Target, an endonuclease from Flavobacteriaceae (possibly a single domain of it): MKKSHVYFMTNKNNTVIYIGVTANLLKRVYEHKTKKYKSAFTSKYNCDKLVYFEEYSDITQAITREKQLKAGNRKKRKV

Starting nanobody, numbered sequentially along the chain: QVQLQESGGGLVQPGGSLRLSCIASGRTFSIFEIGWFRQVPGKERTFVSGINWSGGSTYYVNSVKGRFTISRDRAKNTVYLQMNSLKPEDTAVYYCAALTVRDRSIYWGQGTQVTVSS

Backbone model:
């Protein structure tokens, strides 16, 4: 059974945070680090640094956690 | 700080097999996931296969499922990619890559050439 991860990417100054969910962390982190072009949020704001991740045995739990973090993160986006 | 060294590349005919090895050294206890990417000249590296170091969960890009098998031997700090039923489209430089838990960086090997040609 595949694990899922909620993960945080940030820019070099730690001023912009991206929160995502993936079942393949190595692949997804590489994609963020190399696809910083075009219209993607992480490409626009250079969020190519992985700073945190959490592991879940169930993707539904990871998605629920992502939503909780995004709700709280909206209050802290001015940082 | 993880160093990766690939081996096992070479020239094979279509339908043939190769086994790639990647030996990890340094702070290997920090490896979270390790696997293989490949690169064709003029293009970006693309994911091929990966394995979680402790849990052993495996991941494959669709084009290699059923043909490639990733495995690891934690006692030897080595990951393997068994490549069967090779096709000309599998021709690339294959890179070993490791994602670590502490510094959350991706470490790369030097690459090994795989050529599938008649």
């Amino acid at each position: 059974m595949k694990k899922s991860h909620v993960y945080f990417m940030t820019n070099k100054n730690n001023t912009v945070i991206y929160i995502g969910v993936t079942a393949n962390l190595l692949k997804r982190v590489y994609e963020h680090k190399t696809k910083k072009y075009k219209s993607a949020f992480t490409s626009k704001y250079n969020c190519d640094k992985l700073v945190y991740f959490e592991e879940y045995s169930d993707i539904t739990q990871a998605i629920t956690r992502e939503k909780q973090l995004k709700a709280g993160n909206r209050k802290k986006r001015k940082v | 700080q993880v160093q990766l060294q690939e081996s096992g590349g070479g020239l094979v005919q279509p339908g043939g097999s190769l086994r790639l090895s990647c030996i990890a050294s340094g702070r290997t206890f920090s490896i979270f996931e390790i696997g293989w990417f490949r690169q064709v000249p003029g293009k970006e590296r693309t994911f091929v296969s990966g394995i979680n170091w402790s849990g052993g969960s495996t991941y494959y890009v669709n084009s290699v499922k059923g043909r490639f098998t990733i495995s690891r031997d934690r006692a030897k700090n080595t990951v393997y990619l068994q490549m069967n039923s090779l096709k000309p489209e599998d021709t690339a430089v294959y890179y070993c890559a490791a994602l670590t838990v502490r510094d959350r960086s991706i470490y790369w090997g030097q690459g090994t050439q795989v050529t599938v040609s008649s």

All structures and binding effects are predicted by computer, and none is measured.

## Design 1

Y59H/L99F/I106E is predicted to render the binder far less sticky toward the target. In the template, here the starting nanobody, CDR2 residue Y59 touches target K2 and N24. In CDR3, L99 lies against target L25 and L26, and I106 against target L26, V29 and Y30. The variant cannot be placed reliably. Burying a charge among those hydrophobic residues is a plausible cost, though the changes are not separated.

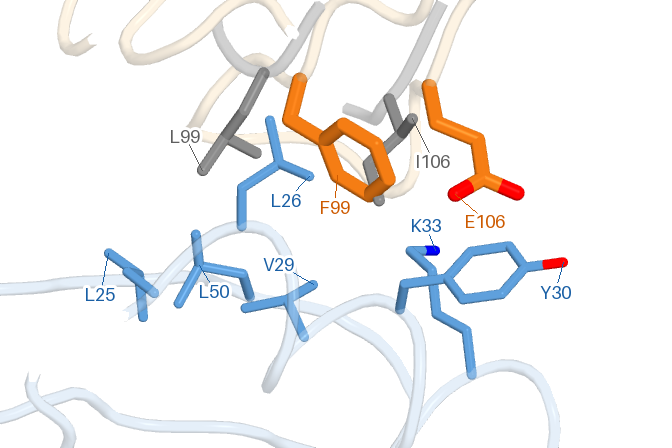
L99F and I106E near target L25, L26, V29 and Y30, with old side chains gray, new ones orange and target residues blue. Here and below, any dashes link polar atoms that lie close in one sampled model; a bond that most other predictions lack is treated as absent in the text.

## Design 2

For the I106Q variant, the modelled interface binds worse. The binding position becomes uncertain with this change alone. Glutamine is uncharged but polar, which suggests that the helical patch of target L26, V29 and Y30 needs a hydrophobic partner.

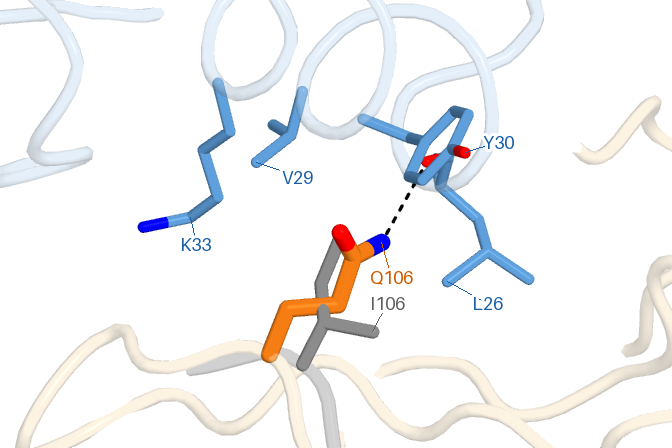
I106Q near target L26, V29, Y30 and K33.

## Design 3

V101L vs. the template: about equivalent in predicted binding. Both CDR3 side chains rest against target F53. Binder L99 and R104 pick up contacts with target L50, without a clear benefit, and the template stays.

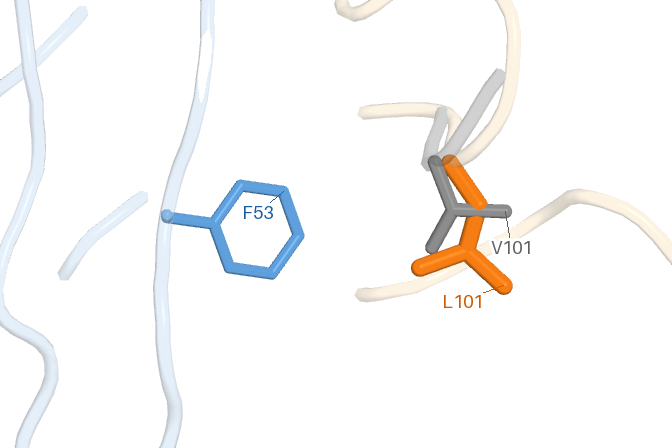
V101L beside target F53.

## Design 4

F32D leaves the binder's predicted stickiness about unchanged. The CDR1 phenylalanine touches target H5, L25 and F53. Aspartate keeps F53 and hydrogen-bonds to H5, but loses L25 and sits near the like charge of target E55. Binder N52 gains a hydrogen bond to E55. Gains and losses may cancel, and the change is not kept.

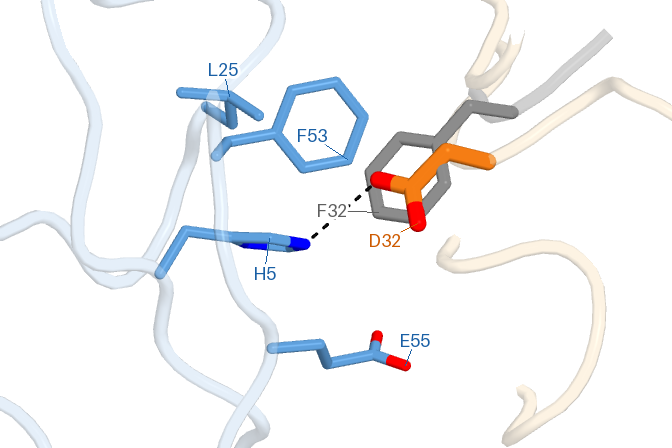
F32D among target H5, L25, F53 and E55.

## Design 5

For F32D/D103R/I106R, the computed interface binds far worse, and its geometry is unreliable. F32D alone is neutral and binder D103 has no lasting target contact, so suspicion falls on I106R, which brings a charge to the hydrophobic helical patch.

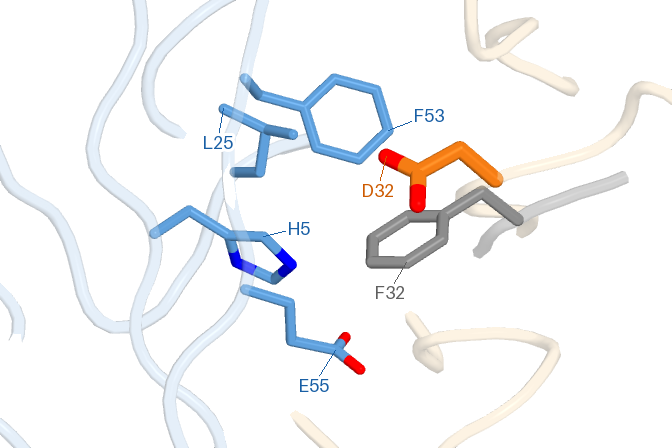
F32D with target H5, L25, F53 and E55.

## Design 6

E33G/I34H vs. the template: far weaker in the prediction. In CDR1, E33 lies against target L26 and hydrogen-bonds to its backbone, while I34 only grazes it. The variant has no dependable placement. Glycine removes the interacting side chain, and histidine may disturb the loop's support; either could be responsible.

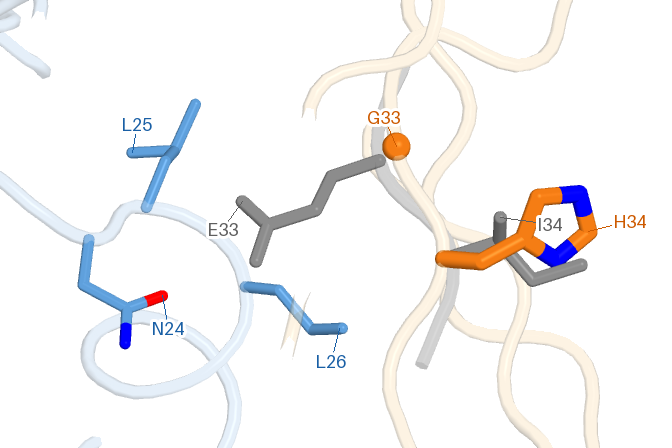
E33G and I34H laid onto the template's pose, near target N24, L25 and L26.

## Design 7

G35Y/L99Y/I106V is expected to make the binder much less sticky. All three binder positions border target L26, with G35 just brushing it. No trustworthy complex emerges. The tyrosines may crowd this leucine, while the shorter valine may cover less of the helix.

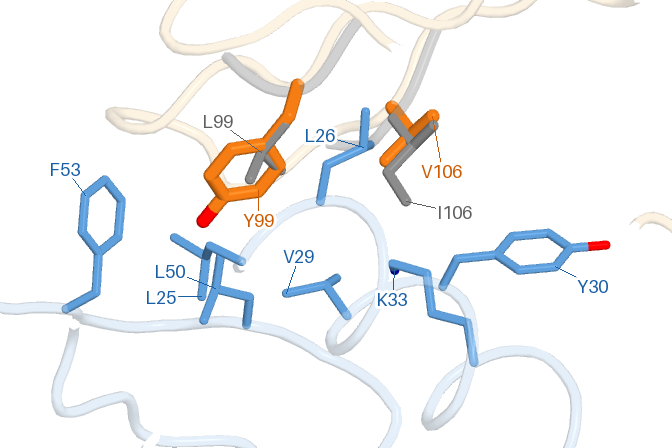
I106V and L99Y laid onto the template's pose, near target L25, L26, V29 and Y30.

## Design 8

With F32Y/L99N, the interface is predicted to bind worse. Both original side chains touch target L25, and both replacements add polar groups. Asparagine seems a poor substitute against target L25 and L26, but the pose is too uncertain to assign blame.

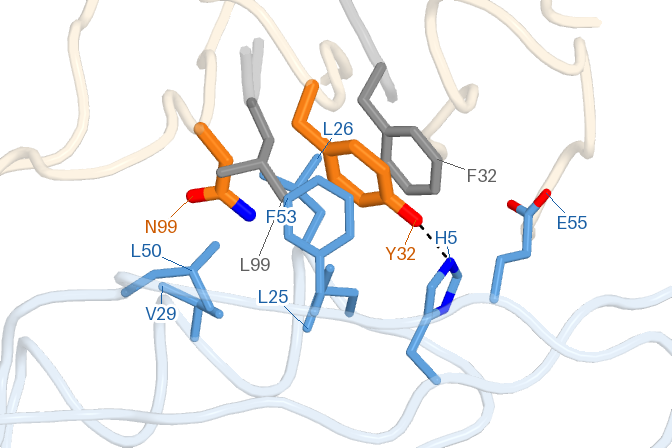
F32Y and L99N near target H5, L25, L26 and F53.

## Design 9

S57E/Y59R/R104H vs. the template: stronger predicted binding. In CDR2, S57 only skims target M1, whereas E57 lies along target K2 and K3 and hydrogen-bonds to the K3 backbone. R59 gives up tyrosine's contact with K2, touches target A23 and N24, and hydrogen-bonds to the backbones of K3 and A23. In CDR3, H104 keeps arginine's contacts with target L50, V51 and F53 but loses the bond to the V51 backbone. Binder E33 also loses its hydrogen bond.

Long polar side chains reaching exposed backbone in the target's loops probably account for the gain, although no change is isolated. This design becomes the template.

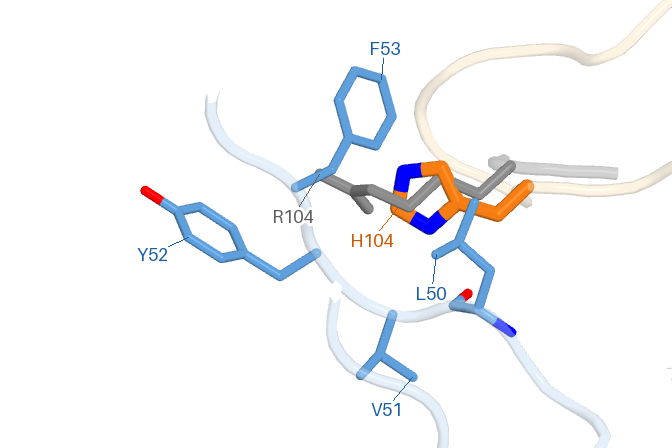
R104H against target L50, V51, Y52 and F53.

## Design 10

A97T/I106L makes the binder neither more nor less sticky, to a close approximation, in the model. CDR3 position 97 stays at the fringe of target L26. L106 loses isoleucine's contact with L26 but retains target V29, Y30 and K33. A similarly sized hydrophobe appears acceptable here. The template stays.

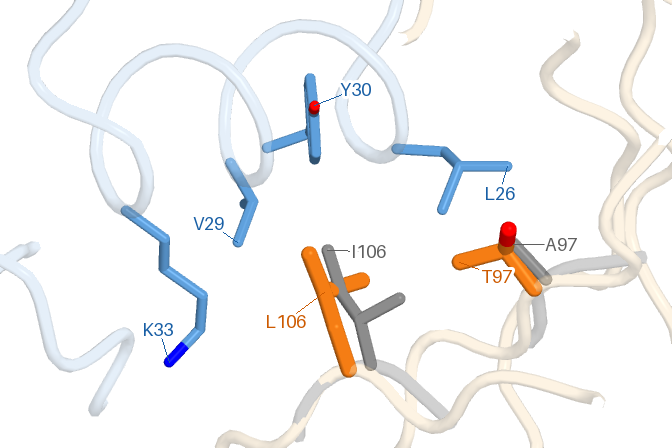
I106L and A97T near target L26, V29, Y30 and K33.

## Design 11

For F32D/A97S/L99F, the predicted interface binds worse. D32 retains only target F53, and S97 remains marginal. F99 adds target L50 to leucine's contacts, but binder E33 and I106 both stop resting against target L26, and binder E57 ends up near the like charge of target E55. The larger ring may be displacing its neighbors, though the other changes could contribute.

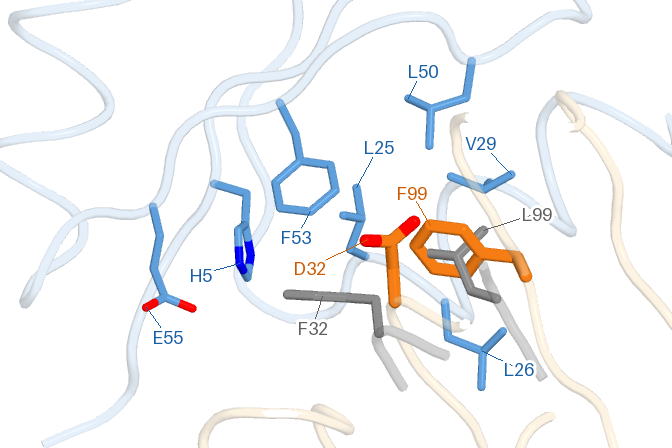
L99F and F32D near target L25, L26, L50 and F53.

## Design 12

N52L/V101L vs. the template: computed to be stronger. In CDR2, N52 has no stable target contact, while leucine lies against target K3, whose long carbon chain offers a nonpolar surface. L101 restores contact with target F53, which valine hardly reaches in this template, and binder E33 regains its bond to the target L26 backbone. V101L is neutral in design 3, which points toward N52L, but the background differs. Both changes enter the template.

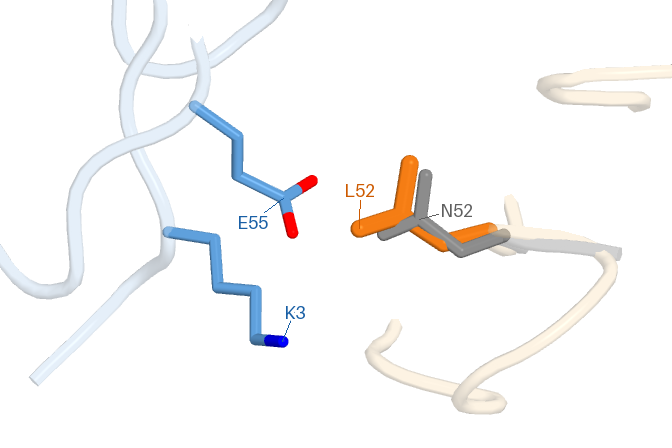
N52L near target K3 and E55.

## Design 13

F32Y/E33R is predicted to leave the binder far less sticky, with no well-defined complex. Tyrosine adds a hydroxyl near target H5, L25 and F53. Arginine cannot accept the hydrogen bond that glutamate likely takes from the target L26 backbone. As in design 6, E33 looks important but is not changed alone.

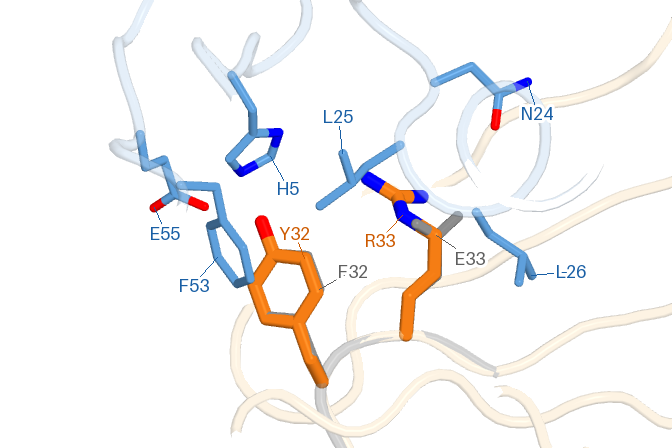
F32Y and E33R laid onto the template's pose, near target H5, L25, L26 and F53.

## Design 14

The interface of the E57Y/T58Y/L101M variant is modelled to bind worse. Y57 spreads over target M1, K2 and K3 but loses the hydrogen bond to the K3 backbone. Y58 loses the bond that the T58 backbone makes to target K2, and binder L52 leaves K3. M101 still touches target F53, so a loosened CDR2 grip is the likelier cause.

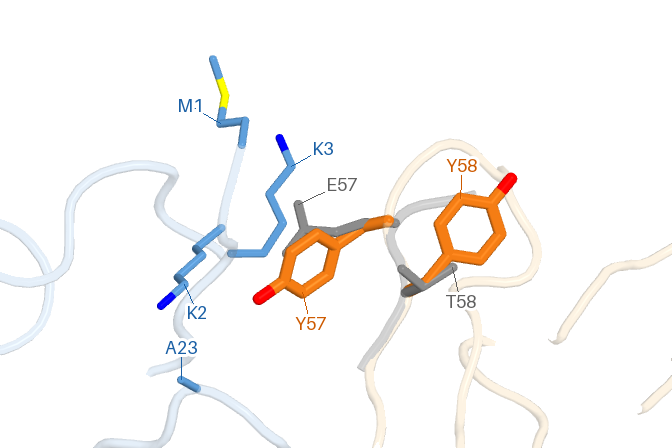
E57Y and T58Y near target M1, K2, K3 and A23.

## Design 15

F32D vs. the template: stronger in the prediction. Aspartate keeps only target F53, dropping H5 and L25. Its neighbors gain, as binder L52 reaches target H5 and binder L101 reaches target L50 and V51, although binder T58 loses its bond to target K2 and binder H104 slips off L50. Removing the ring may let the two leucines settle closer. They are absent from design 4, where the same change is neutral. F32D joins the template.

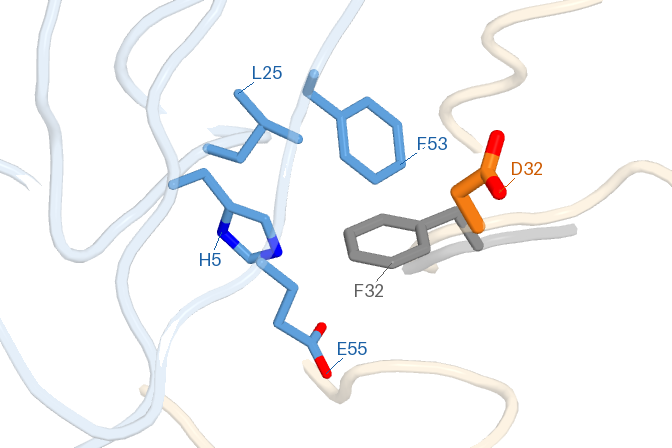
F32D beside target H5, L25, F53 and E55.

## Design 16

D32L/T58N renders the binder about as sticky as the template, by prediction. L32 touches target F53 as aspartate does, and neither residue at binder position 58 holds a contact. Binder S54 gains hydrogen bonds to target K3 and E55, while binder E57 loses K3 and binder R45 loses target Y30. The benefit of D32 therefore seems to owe more to size than to charge. The template stays.

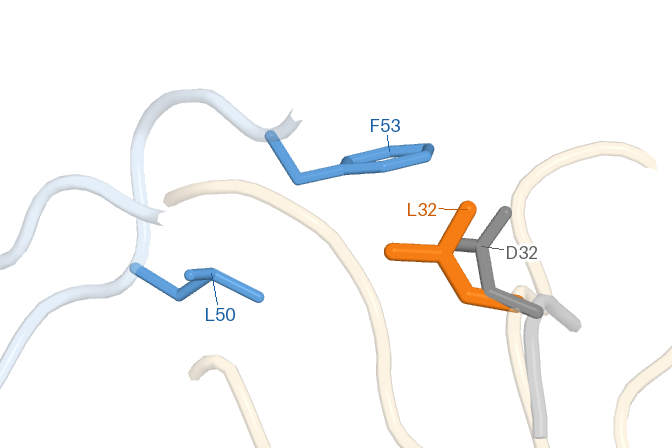
D32L near target L50 and F53.

## Design 17

For R59L/L99E/L101F, the interface is expected to bind far worse, and no reliable pose is found. Leucine cannot make the side-chain hydrogen bonds of R59. Glutamate puts a charge where L99 meets target L25, L26, V29 and L50, and phenylalanine adds bulk where L101 meets the target strand from L50 to F53. Any of these could hurt.

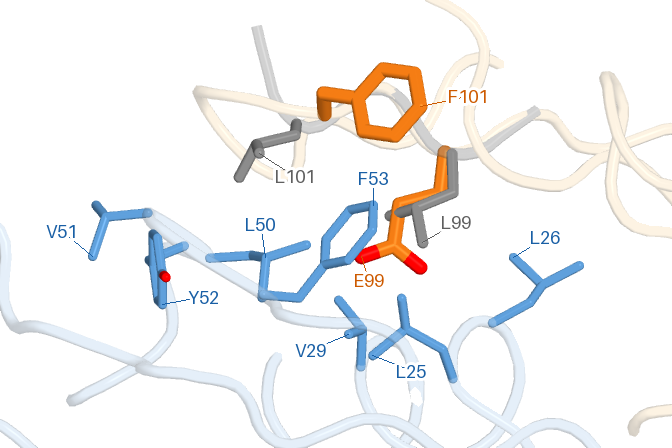
L101F and L99E laid onto the template's pose, near target L25, L26, L50 and F53.

## Design 18

L99K/S105R/I106D vs. the template: predicted to be far weaker. Two central CDR3 hydrophobes become charged, and S105, at the edge of target K33, takes on the same charge as that lysine. The complex is poorly defined, plausibly because these charges must shed water to meet target L26 and V29.

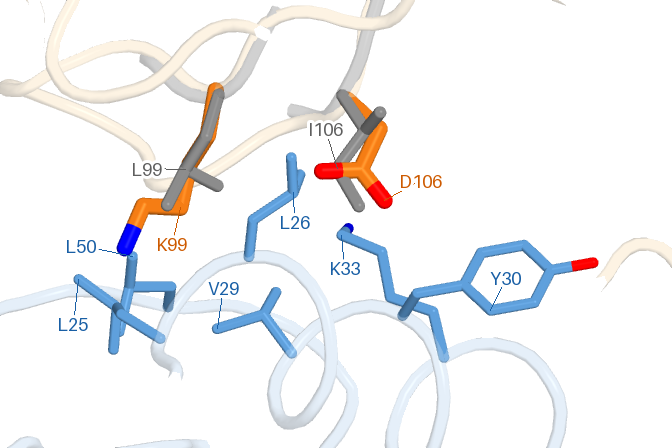
L99K and I106D laid onto the template's pose, near target L26, V29, Y30 and K33.

## Design 19

E57Q leaves the binder's computed stickiness essentially the same. Glutamine still touches target K3 but loses K2 and the backbone hydrogen bond. Neither that bond nor the negative charge appears essential on its own. The template stays.

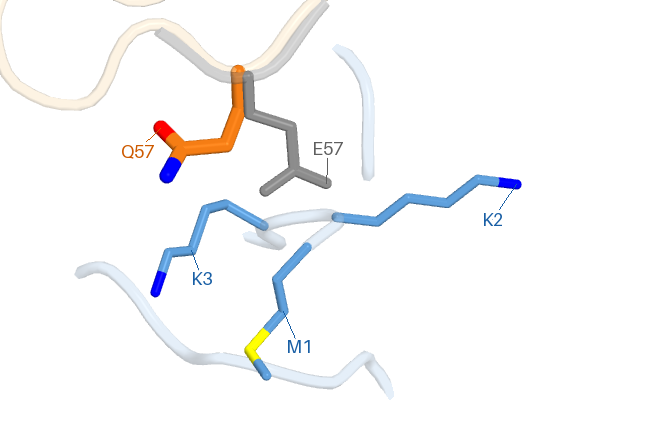
E57Q near target M1, K2 and K3.

## Final design

Design 15 is the best overall, carrying F32D/N52L/S57E/Y59R/V101L/R104H. It is predicted to bind far better than the starting nanobody, with a confidently modelled interface.

Final sequence: QVQLQESGGGLVQPGGSLRLSCIASGRTFSIDEIGWFRQVPGKERTFVSGILWSGGETRYVNSVKGRFTISRDRAKNTVYLQMNSLKPEDTAVYYCAALTLRDHSIYWGQGTQVTVSS

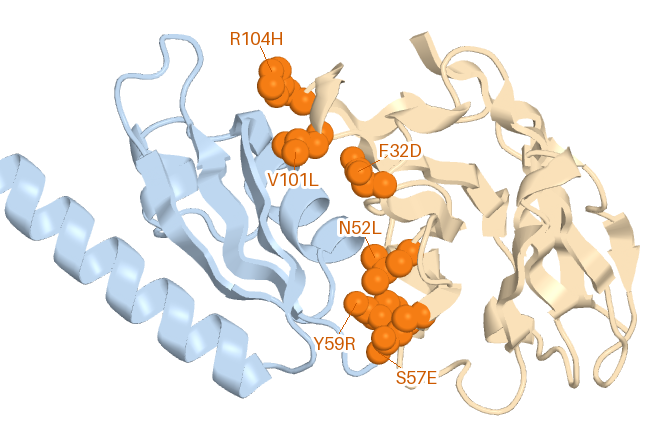
The whole final complex, with the target pale blue, the binder pale orange and side chains that differ from the start as orange spheres.

## What the target wants

The predictions favor aliphatic side chains over the hydrophobic surface of target L25, L26, V29, Y30 and L50: leucine at binder position 99, and isoleucine or leucine at 106. Binder framework residues F37, R45, F47 and W108 flank this helix, and E33 hydrogen-bonds to the target L26 backbone. Binder L101 and H104 cover the target strand around L50 and V51.

Toward the target's N-terminus, the predictions favor leucine at binder position 52 against target K3 and H5, glutamate or glutamine at 57, and arginine at 59 to bond with the target K3 and A23 backbones. With L52 and L101 present, a side chain smaller than phenylalanine, aspartate or leucine, suits position 32.

They disfavor polar or charged residues at binder positions 99 and 106, aromatic rings at 99, tyrosines at 32, 57 and 58, and replacing E33. Of these warnings, only the one against glutamine at 106 rests on a change made alone.